The target is ribosomal-protein-alanine N-acetyltransferase, an enzyme that acetylates the amino terminus of a ribosomal protein. Its binding site combines a helical stretch bearing aromatic and basic side chains, a largely hydrophobic patch of strands, and tyrosine-containing loops. The binder was an antibody Fv, numbered here sequentially along each chain. All structures and outcomes were computed rather than measured, with each effect judged by comparing predicted interfaces.

Target sequence: MIRRCTEEDIPQVAEIENLSFSRPYPAFVFKKYLRARFLVHEEEGKITGYIIGVKMGSKGIIISLAVHPEYRGKGHGKKLIEELVRIMDAGIIELQVRRSNTEALKFYQSVGFERKGILPAYYGDGEDAVVMFMKKG

Starting design: VH: QVQLVESGPGRVKPSQTLSLTCTVSGDSVYRPGVSLNWIRQPAGKELEWIGRIDFLMESSYNPSLKSRVTISVDRSKNEFSLTLNSVTAADTAVYFCGRFSLEQRKFYWGQGTLVTVSS VL: AIQMTQSPSTLSASVGDRVTITCRASQDVDTWLAWYQQKPGKAPKLLIYDASTLESGVPTRFSGSGSGTEFTLTISSLQPDDFASYYCQQDRYTSTFGRGTKVEIK

Folding the sequences together gives this model.
Amino acid sequence: MIRRCTEEDIPQVAEIENLSFSRPYPAFVFKKYLRARFLVHEEEGKITGYIIGVKMGSKGIIISLAVHPEYRGKGHGKKLIEELVRIMDAGIIELQVRRSNTEALKFYQSVGFERKGILPAYYGDGEDAVVMFMKKG
Amino acid sequence: QVQLVESGPGRVKPSQTLSLTCTVSGDSVYRPGVSLNWIRQPAGKELEWIGRIDFLMESSYNPSLKSRVTISVDRSKNEFSLTLNSVTAADTAVYFCGRFSLEQRKFYWGQGTLVTVSS
Amino acid sequence: AIQMTQSPSTLSASVGDRVTITCRASQDVDTWLAWYQQKPGKAPKLLIYDASTLESGVPTRFSGSGSGTEFTLTISSLQPDDFASYYCQQDRYTSTFGRGTKVEIK
């Protein structure tokens, strides 16, 4: 079941973030994002994944997406993207991914994203970001 | 690499409005996890944070300046701006723009521009 | 708003001394704290970000530690170039600065 994230969900979201990224956002950053389009995938009281997006004019931006390692490969990430795209109702959806994160790059390509360009030294450790987009239509 | 450059008049008359623009190159002013800031420093004094606008378009200002300050973003020019109304000699300072990046967890500074408030 | 209390306000030291500057936040800022060096007439220079990460090109005699509300900048052996003012900055979506510490020749 996909629903809006609440403050009570943040500890589990932060756990998923810590398991998923080398430089995870702290919990208080997720609290700020509650004002964005912040969705969770829930099964039997457990948060299995989350997505955060914002609409800026006609463009949607995926800020973050992660699925709990134990629930990967079950389509939860794809479902989260689909619901976010539906509620944003944007003509173009964009995101950034670490250049070294080949799994995420493959995943986003498999759900319809295409590579748009590179942001050099975007991350704190000097790694480039790959910008990806999906045109809805 | 991200670079920030302040521009605007070096001199503003008392009671007028100070307007500064920060031009950002190497990345967009409008990225998730980014906040756009203005800071100033009067000669021989402490750094004073003026305020910020974040990527959700939420503004936050130093309470001592809140009634007189506005920060705005021009995405088409990749710029953000400071407007400070009703200036006095106390507003004479070096003004810096700044960009905070959540992904890098660090603050990028412009070079600073001196603004003198005088007749 | 988060207040940053920096101490001492002035510190007299000699070349070779170990210098310690502290910064206390009125609220938990996790590791979202930076340290800057500023010389008169110059823009602040980033030394440390994310509490303990040394900026590229900054000498290893500078180090940062702490998390939550208590933070320390240490200069292990003061050099002539290190006589300057030092500022902490918390960066939890704001840029609140400490009042500074001036490191002077003893």

In the starting model, heavy CDR-H1 and CDR-H2 lay against the target's strands and reached Y33 and R35 on its helix. Heavy CDR-H3 ran between the target loops carrying Y25 and Y122, while light W32 covered target P26, F28 and V29.

With heavy Y30S/E58D, the first variant was predicted to bind just about as strongly as the start. In CDR-H1, the serine only grazed target M56, where the tyrosine had packed. In CDR-H2, the shorter aspartate kept the salt bridge to target R35. Heavy D54 gained a salt bridge to target K32, while heavy Q104 lost packing against target Y122 and Y123. These changes may have cancelled out, and neither edit was carried forward.

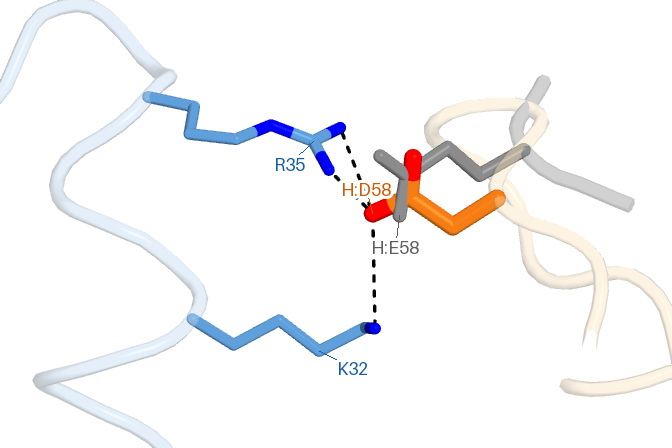
Heavy E58D near target K32 and R35, with the old side chain in gray, the new one in orange and target residues in blue. Throughout, dashed lines are the polar contacts of just the one model drawn; only those that persist from model to model count as bonds in the text.

Computationally, the variant carrying heavy R105S bound less well than the start, still the best design so far. This CDR-H3 arginine had hydrogen-bonded to the backbone of target P24, despite sitting near the like charge of target R23. The variant had no reliable placement, but serine was probably too short to replace that bond.

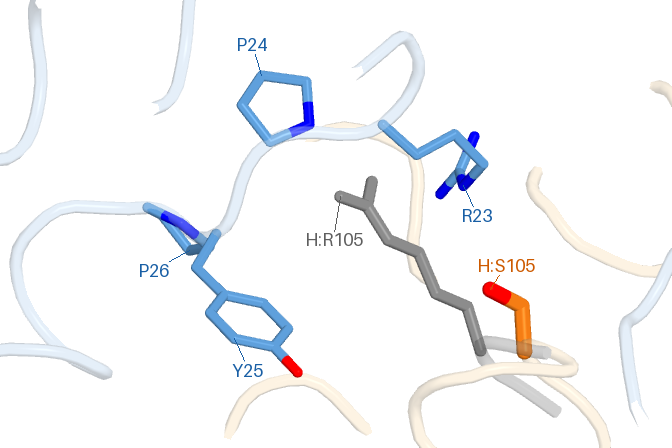
Heavy R105S beside target R23, P24, Y25 and P26.

Once heavy Q104V was introduced, the predicted interaction weakened. The glutamine, also in CDR-H3, had hydrogen-bonded to the backbone of target A121 and Y122 and rested against Y122 through G124. The model could not place the variant with confidence. Valine has no polar side-chain group, so it likely gave up an anchor on that loop.

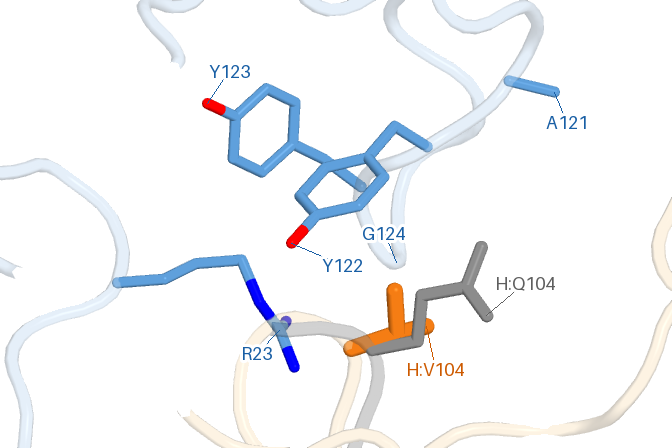
Heavy Q104V laid onto the earlier design's pose, with target R23 and A121 through G124.

When the binder carried heavy E103D/Q104E, its predicted affinity fell, and its position was again uncertain. Heavy E103 had hydrogen-bonded to target Y25, packed against Y25 and Y122, and paired backbones with G124. Aspartate shortens that reach, while glutamate at heavy 104 lacks the amide that can donate to backbone carbonyls. Either could have been responsible.

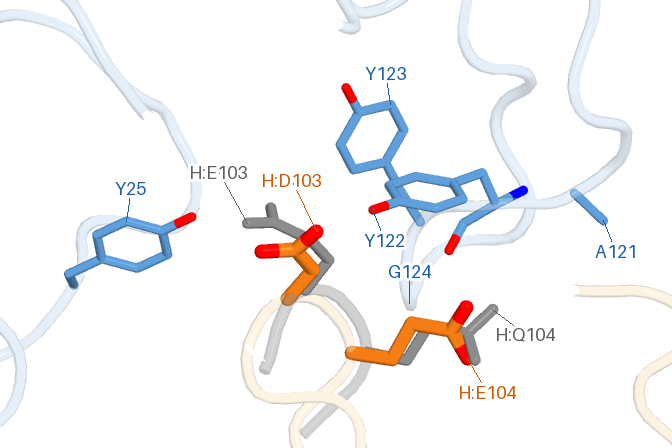
Heavy E103D/Q104E laid onto the earlier design's pose, with target Y25 and A121 through G124.

Putting heavy S35D/E103V into the binder raised its predicted affinity. Heavy S35, in CDR-H1, had made no lasting contact, whereas the aspartate formed a salt bridge with target K32. The valine gave up the glutamate's hydrogen bonds and packed against target Y122 and Y123. A charge partner for the lysine and a nonpolar group against the rings both made chemical sense, though their contributions could not be separated. This became the best design so far.

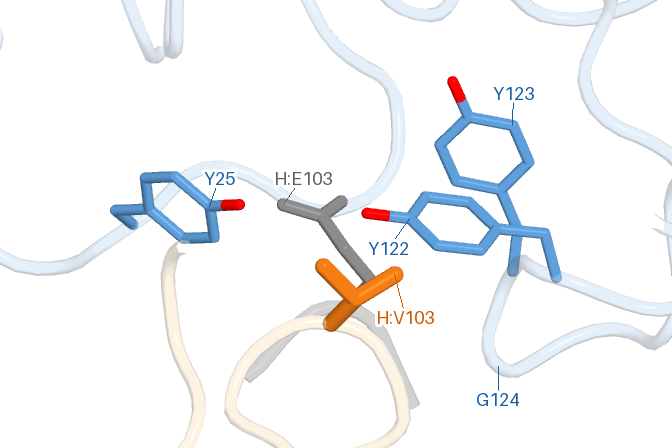
Heavy E103V among target Y25, Y122, Y123 and G124.

Edited by heavy F55I/L102S, that design was expected to bind far less strongly. Heavy F55, in CDR-H2, had packed against target Y33, M56 and I63, and heavy L102, in CDR-H3, against target Y25 and V29. No dependable model of the complex emerged. Shrinking both hydrophobic side chains, and making one polar, may have removed too much buried surface at once.

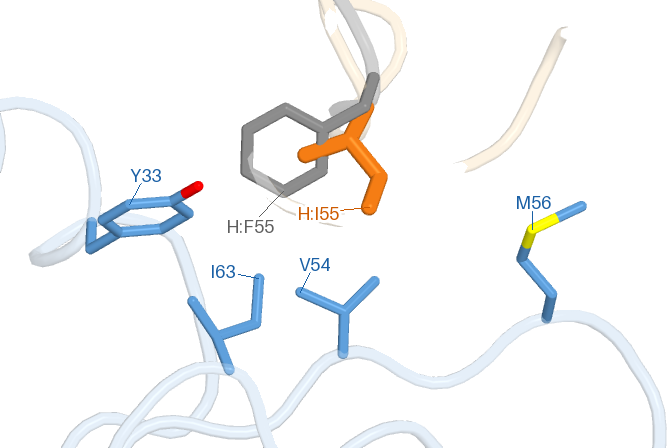
Heavy F55I facing target Y33, V54, M56 and I63.

The variant carrying heavy D54E/F55L/L56W and light D30N was computed to bind much worse than the best design so far. Heavy D54 had formed salt bridges with target K32 and R35, heavy F55 had sat on the hydrophobic patch, and heavy L56 had leaned on R35. Light D30, in CDR-L1, had only brushed target P26. Reshaping three consecutive CDR-H2 residues may have spoiled that loop's fit, but without a trustworthy pose no single edit could be blamed.

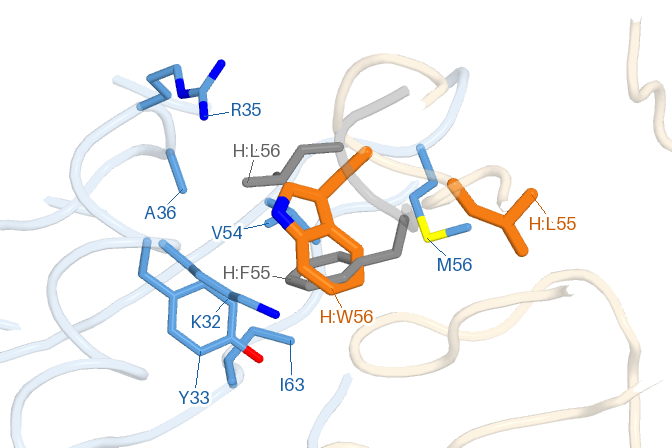
Heavy L56W and F55L with target K32, Y33, R35, A36, V54, M56 and I63.

Once heavy R31G/L102I was introduced, the modelled interaction weakened sharply, leaving no well-defined placement. Heavy R31 had only skimmed target M56, Q96, L119 and Y122, so its contacts explained little. Glycine might have loosened CDR-H1, or isoleucine, which branches closer to the backbone, might have fitted less well than leucine against target Y25 and V29.

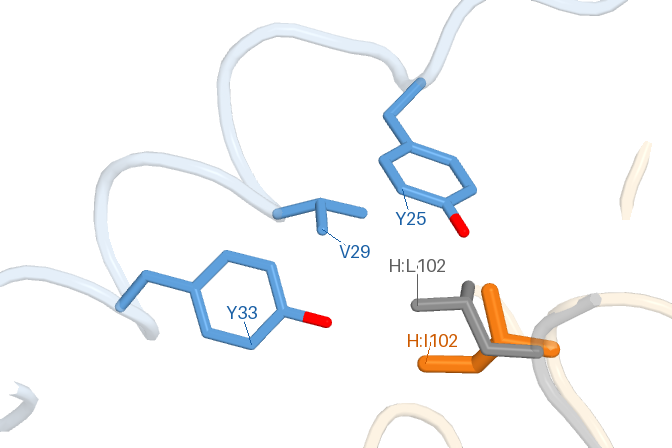
Heavy L102I laid onto the earlier design's pose, with target Y25, V29 and Y33.

When the binder carried heavy Y30F/R105Q, its predicted affinity dropped. The phenylalanine packed on target M56 as the tyrosine had, and heavy F55 added contact with target V54. The glutamine, however, lost the hydrogen bond to target P24 and made only glancing contact with that loop. Taken with the earlier serine, this suggested that arginine's reach and hydrogen bonding outweighed any repulsion from target R23.

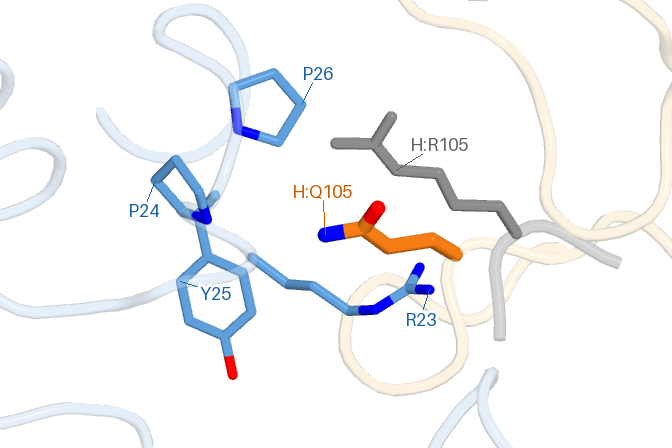
Heavy R105Q beside target R23, P24, Y25 and P26.

Putting light Y93P into the binder raised its predicted affinity. Neither residue at this CDR-L3 position touched the target consistently. Elsewhere, light D30 settled onto target P26, heavy F55 onto V54, and heavy R105 gained a hydrogen bond to the backbone of R23. Proline restricts the backbone and may have steadied the loop, although the contacts did not establish a cause. The edit was carried forward.

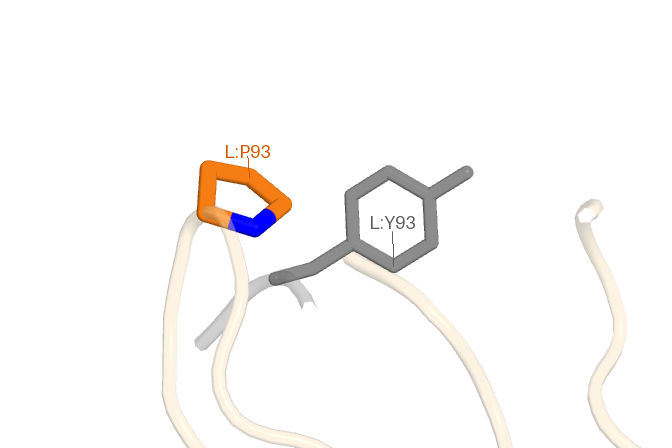
Light Y93P, with no target residue close enough to be drawn.

With light R92Y added next door, the binder was predicted to bind more strongly again. The arginine had packed on target F28 but put a positive charge near K32. The tyrosine packed against F28, V29 and K32 and hydrogen-bonded to the lysine, while light P93 also reached F28. Heavy R105 lost its bond to target P24. A neutral ring with a hydroxyl apparently suited this greasy yet basic helix face, and the variant became the best design so far.

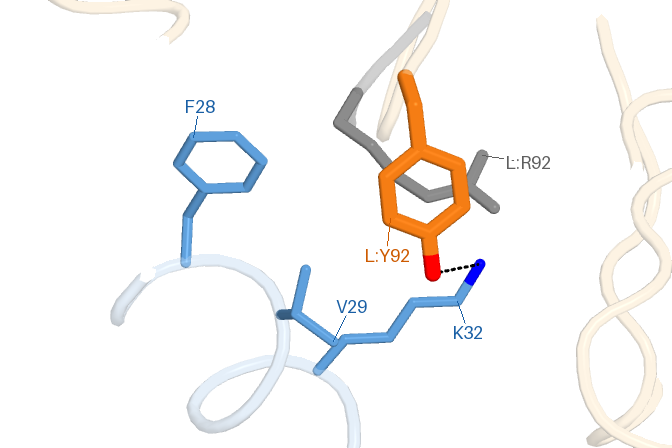
Light R92Y against target F28, V29 and K32.

Computationally, the variant carrying heavy Y30S/G33K/L36W/L56F compared favorably with that design. Heavy G33, in CDR-H1, had scarcely reached target Y33, but the lysine packed on target I63 and hydrogen-bonded to its backbone. Heavy 56 exchanged contact with target R35 for aromatic packing on Y33 and V54. Heavy P32 moved from target M56, I61 and I63 toward Q96 and Y122. Heavy S30 largely let go of M56, and heavy 36 made no persistent contact before or after. The lysine and phenylalanine offered the likeliest explanation, though neither was tested alone. All four edits were kept.

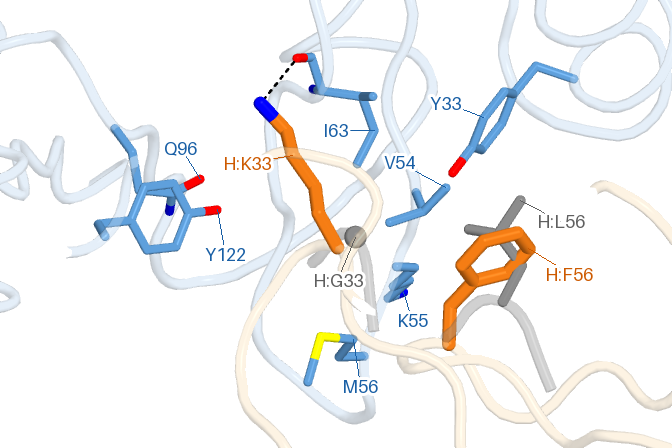
Heavy L56F and G33K, the old binder laid onto the new pose, with target Y33, V54, K55, M56, I63, Q96 and Y122.

Once heavy F55V/E58G was introduced, the predicted interaction strengthened. The valine kept only target M56 from the phenylalanine's contacts with V54, M56 and I63, and the glycine abandoned the salt bridge to target R35. Meanwhile heavy F56 left target Y33 and spread onto K55 and M56, and heavy P32 returned to I61. A smaller neighbor and a more flexible loop may have let heavy F56 take over the strand patch. If so, the earlier losses involving heavy 55 did not reflect a strict need for a ring there. Both edits were carried forward.

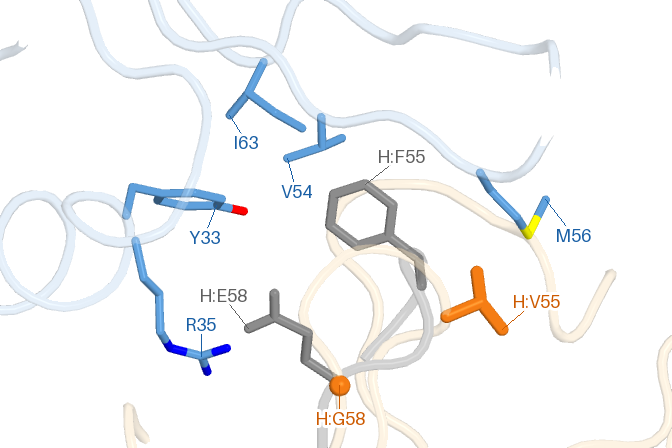
Heavy F55V/E58G with target Y33, R35, V54, M56 and I63.

When the binder carried heavy L102W/V103K, its predicted affinity fell steeply. Where the leucine now only brushed target Y25, V29 and Y33, the tryptophan packed on V29, K32 and Y33. The lysine kept the valine's contacts with target Y122 and Y123 and added hydrogen bonds to Y25 and G124. However, heavy Q104 lost its bond to target Y122, light D30 left F28, and light W32 left Y25. The bulkier pair may have displaced its neighbors, so that local gains came at the expense of the wider fit.

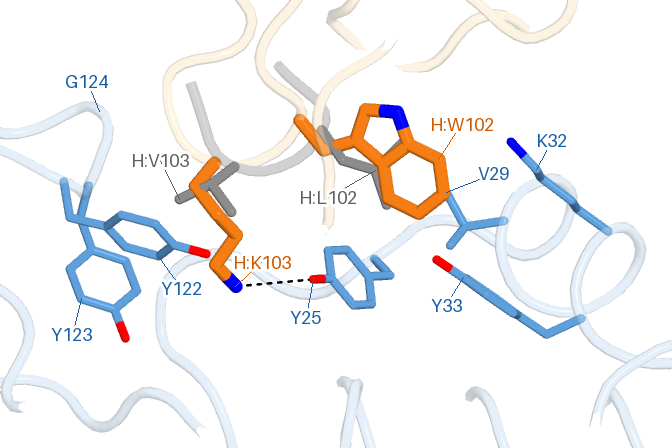
Heavy V103K and L102W with target Y25, V29, K32, Y33, Y122, Y123 and G124.

The best design overall therefore carried heavy Y30S/G33K/S35D/L36W/F55V/L56F/E58G/E103V and light R92Y/Y93P. It was predicted to bind far better than the start, with a confidently modelled interface.

Final design: VH: QVQLVESGPGRVKPSQTLSLTCTVSGDSVSRPKVDWNWIRQPAGKELEWIGRIDVFMGSSYNPSLKSRVTISVDRSKNEFSLTLNSVTAADTAVYFCGRFSLVQRKFYWGQGTLVTVSS VL: AIQMTQSPSTLSASVGDRVTITCRASQDVDTWLAWYQQKPGKAPKLLIYDASTLESGVPTRFSGSGSGTEFTLTISSLQPDDFASYYCQQDYPTSTFGRGTKVEIK

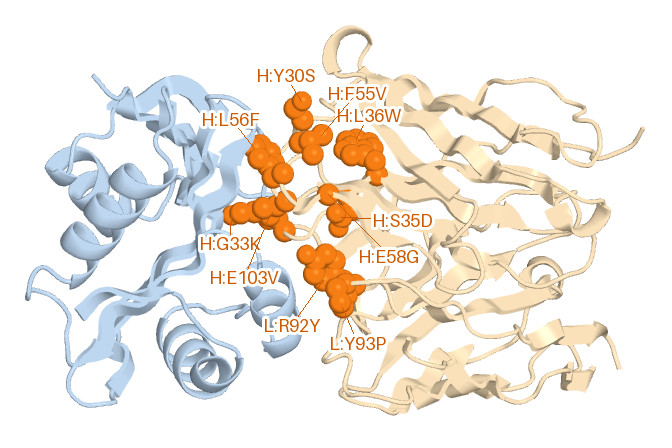
The whole final complex, with the target in pale blue, the binder in pale orange and side chains that differ from the start as orange spheres.

On the target's helix, the predictions favored aromatics at light 32 and 92 over F28 and V29, supported by proline at light 93, and an aspartate at heavy 35 to pair with K32. On the strands, they favored phenylalanine at heavy 56 beside a small hydrophobic residue at heavy 55, with lysine at heavy 33 reaching the backbone of I63. The salt bridge from heavy 58 to target R35 appeared dispensable. At the target's loops, they favored valine at heavy 103 against Y122 and Y123, glutamine at heavy 104 to bond with the backbone, and arginine at heavy 105, with light D50 pairing with target R23. They argued against replacing heavy Q104, shortening heavy R105, or placing a positive charge at light 92 near target K32. Heavy L102 looked safest left alone, since every variant that changed it was predicted to bind far worse, although always in company with another edit.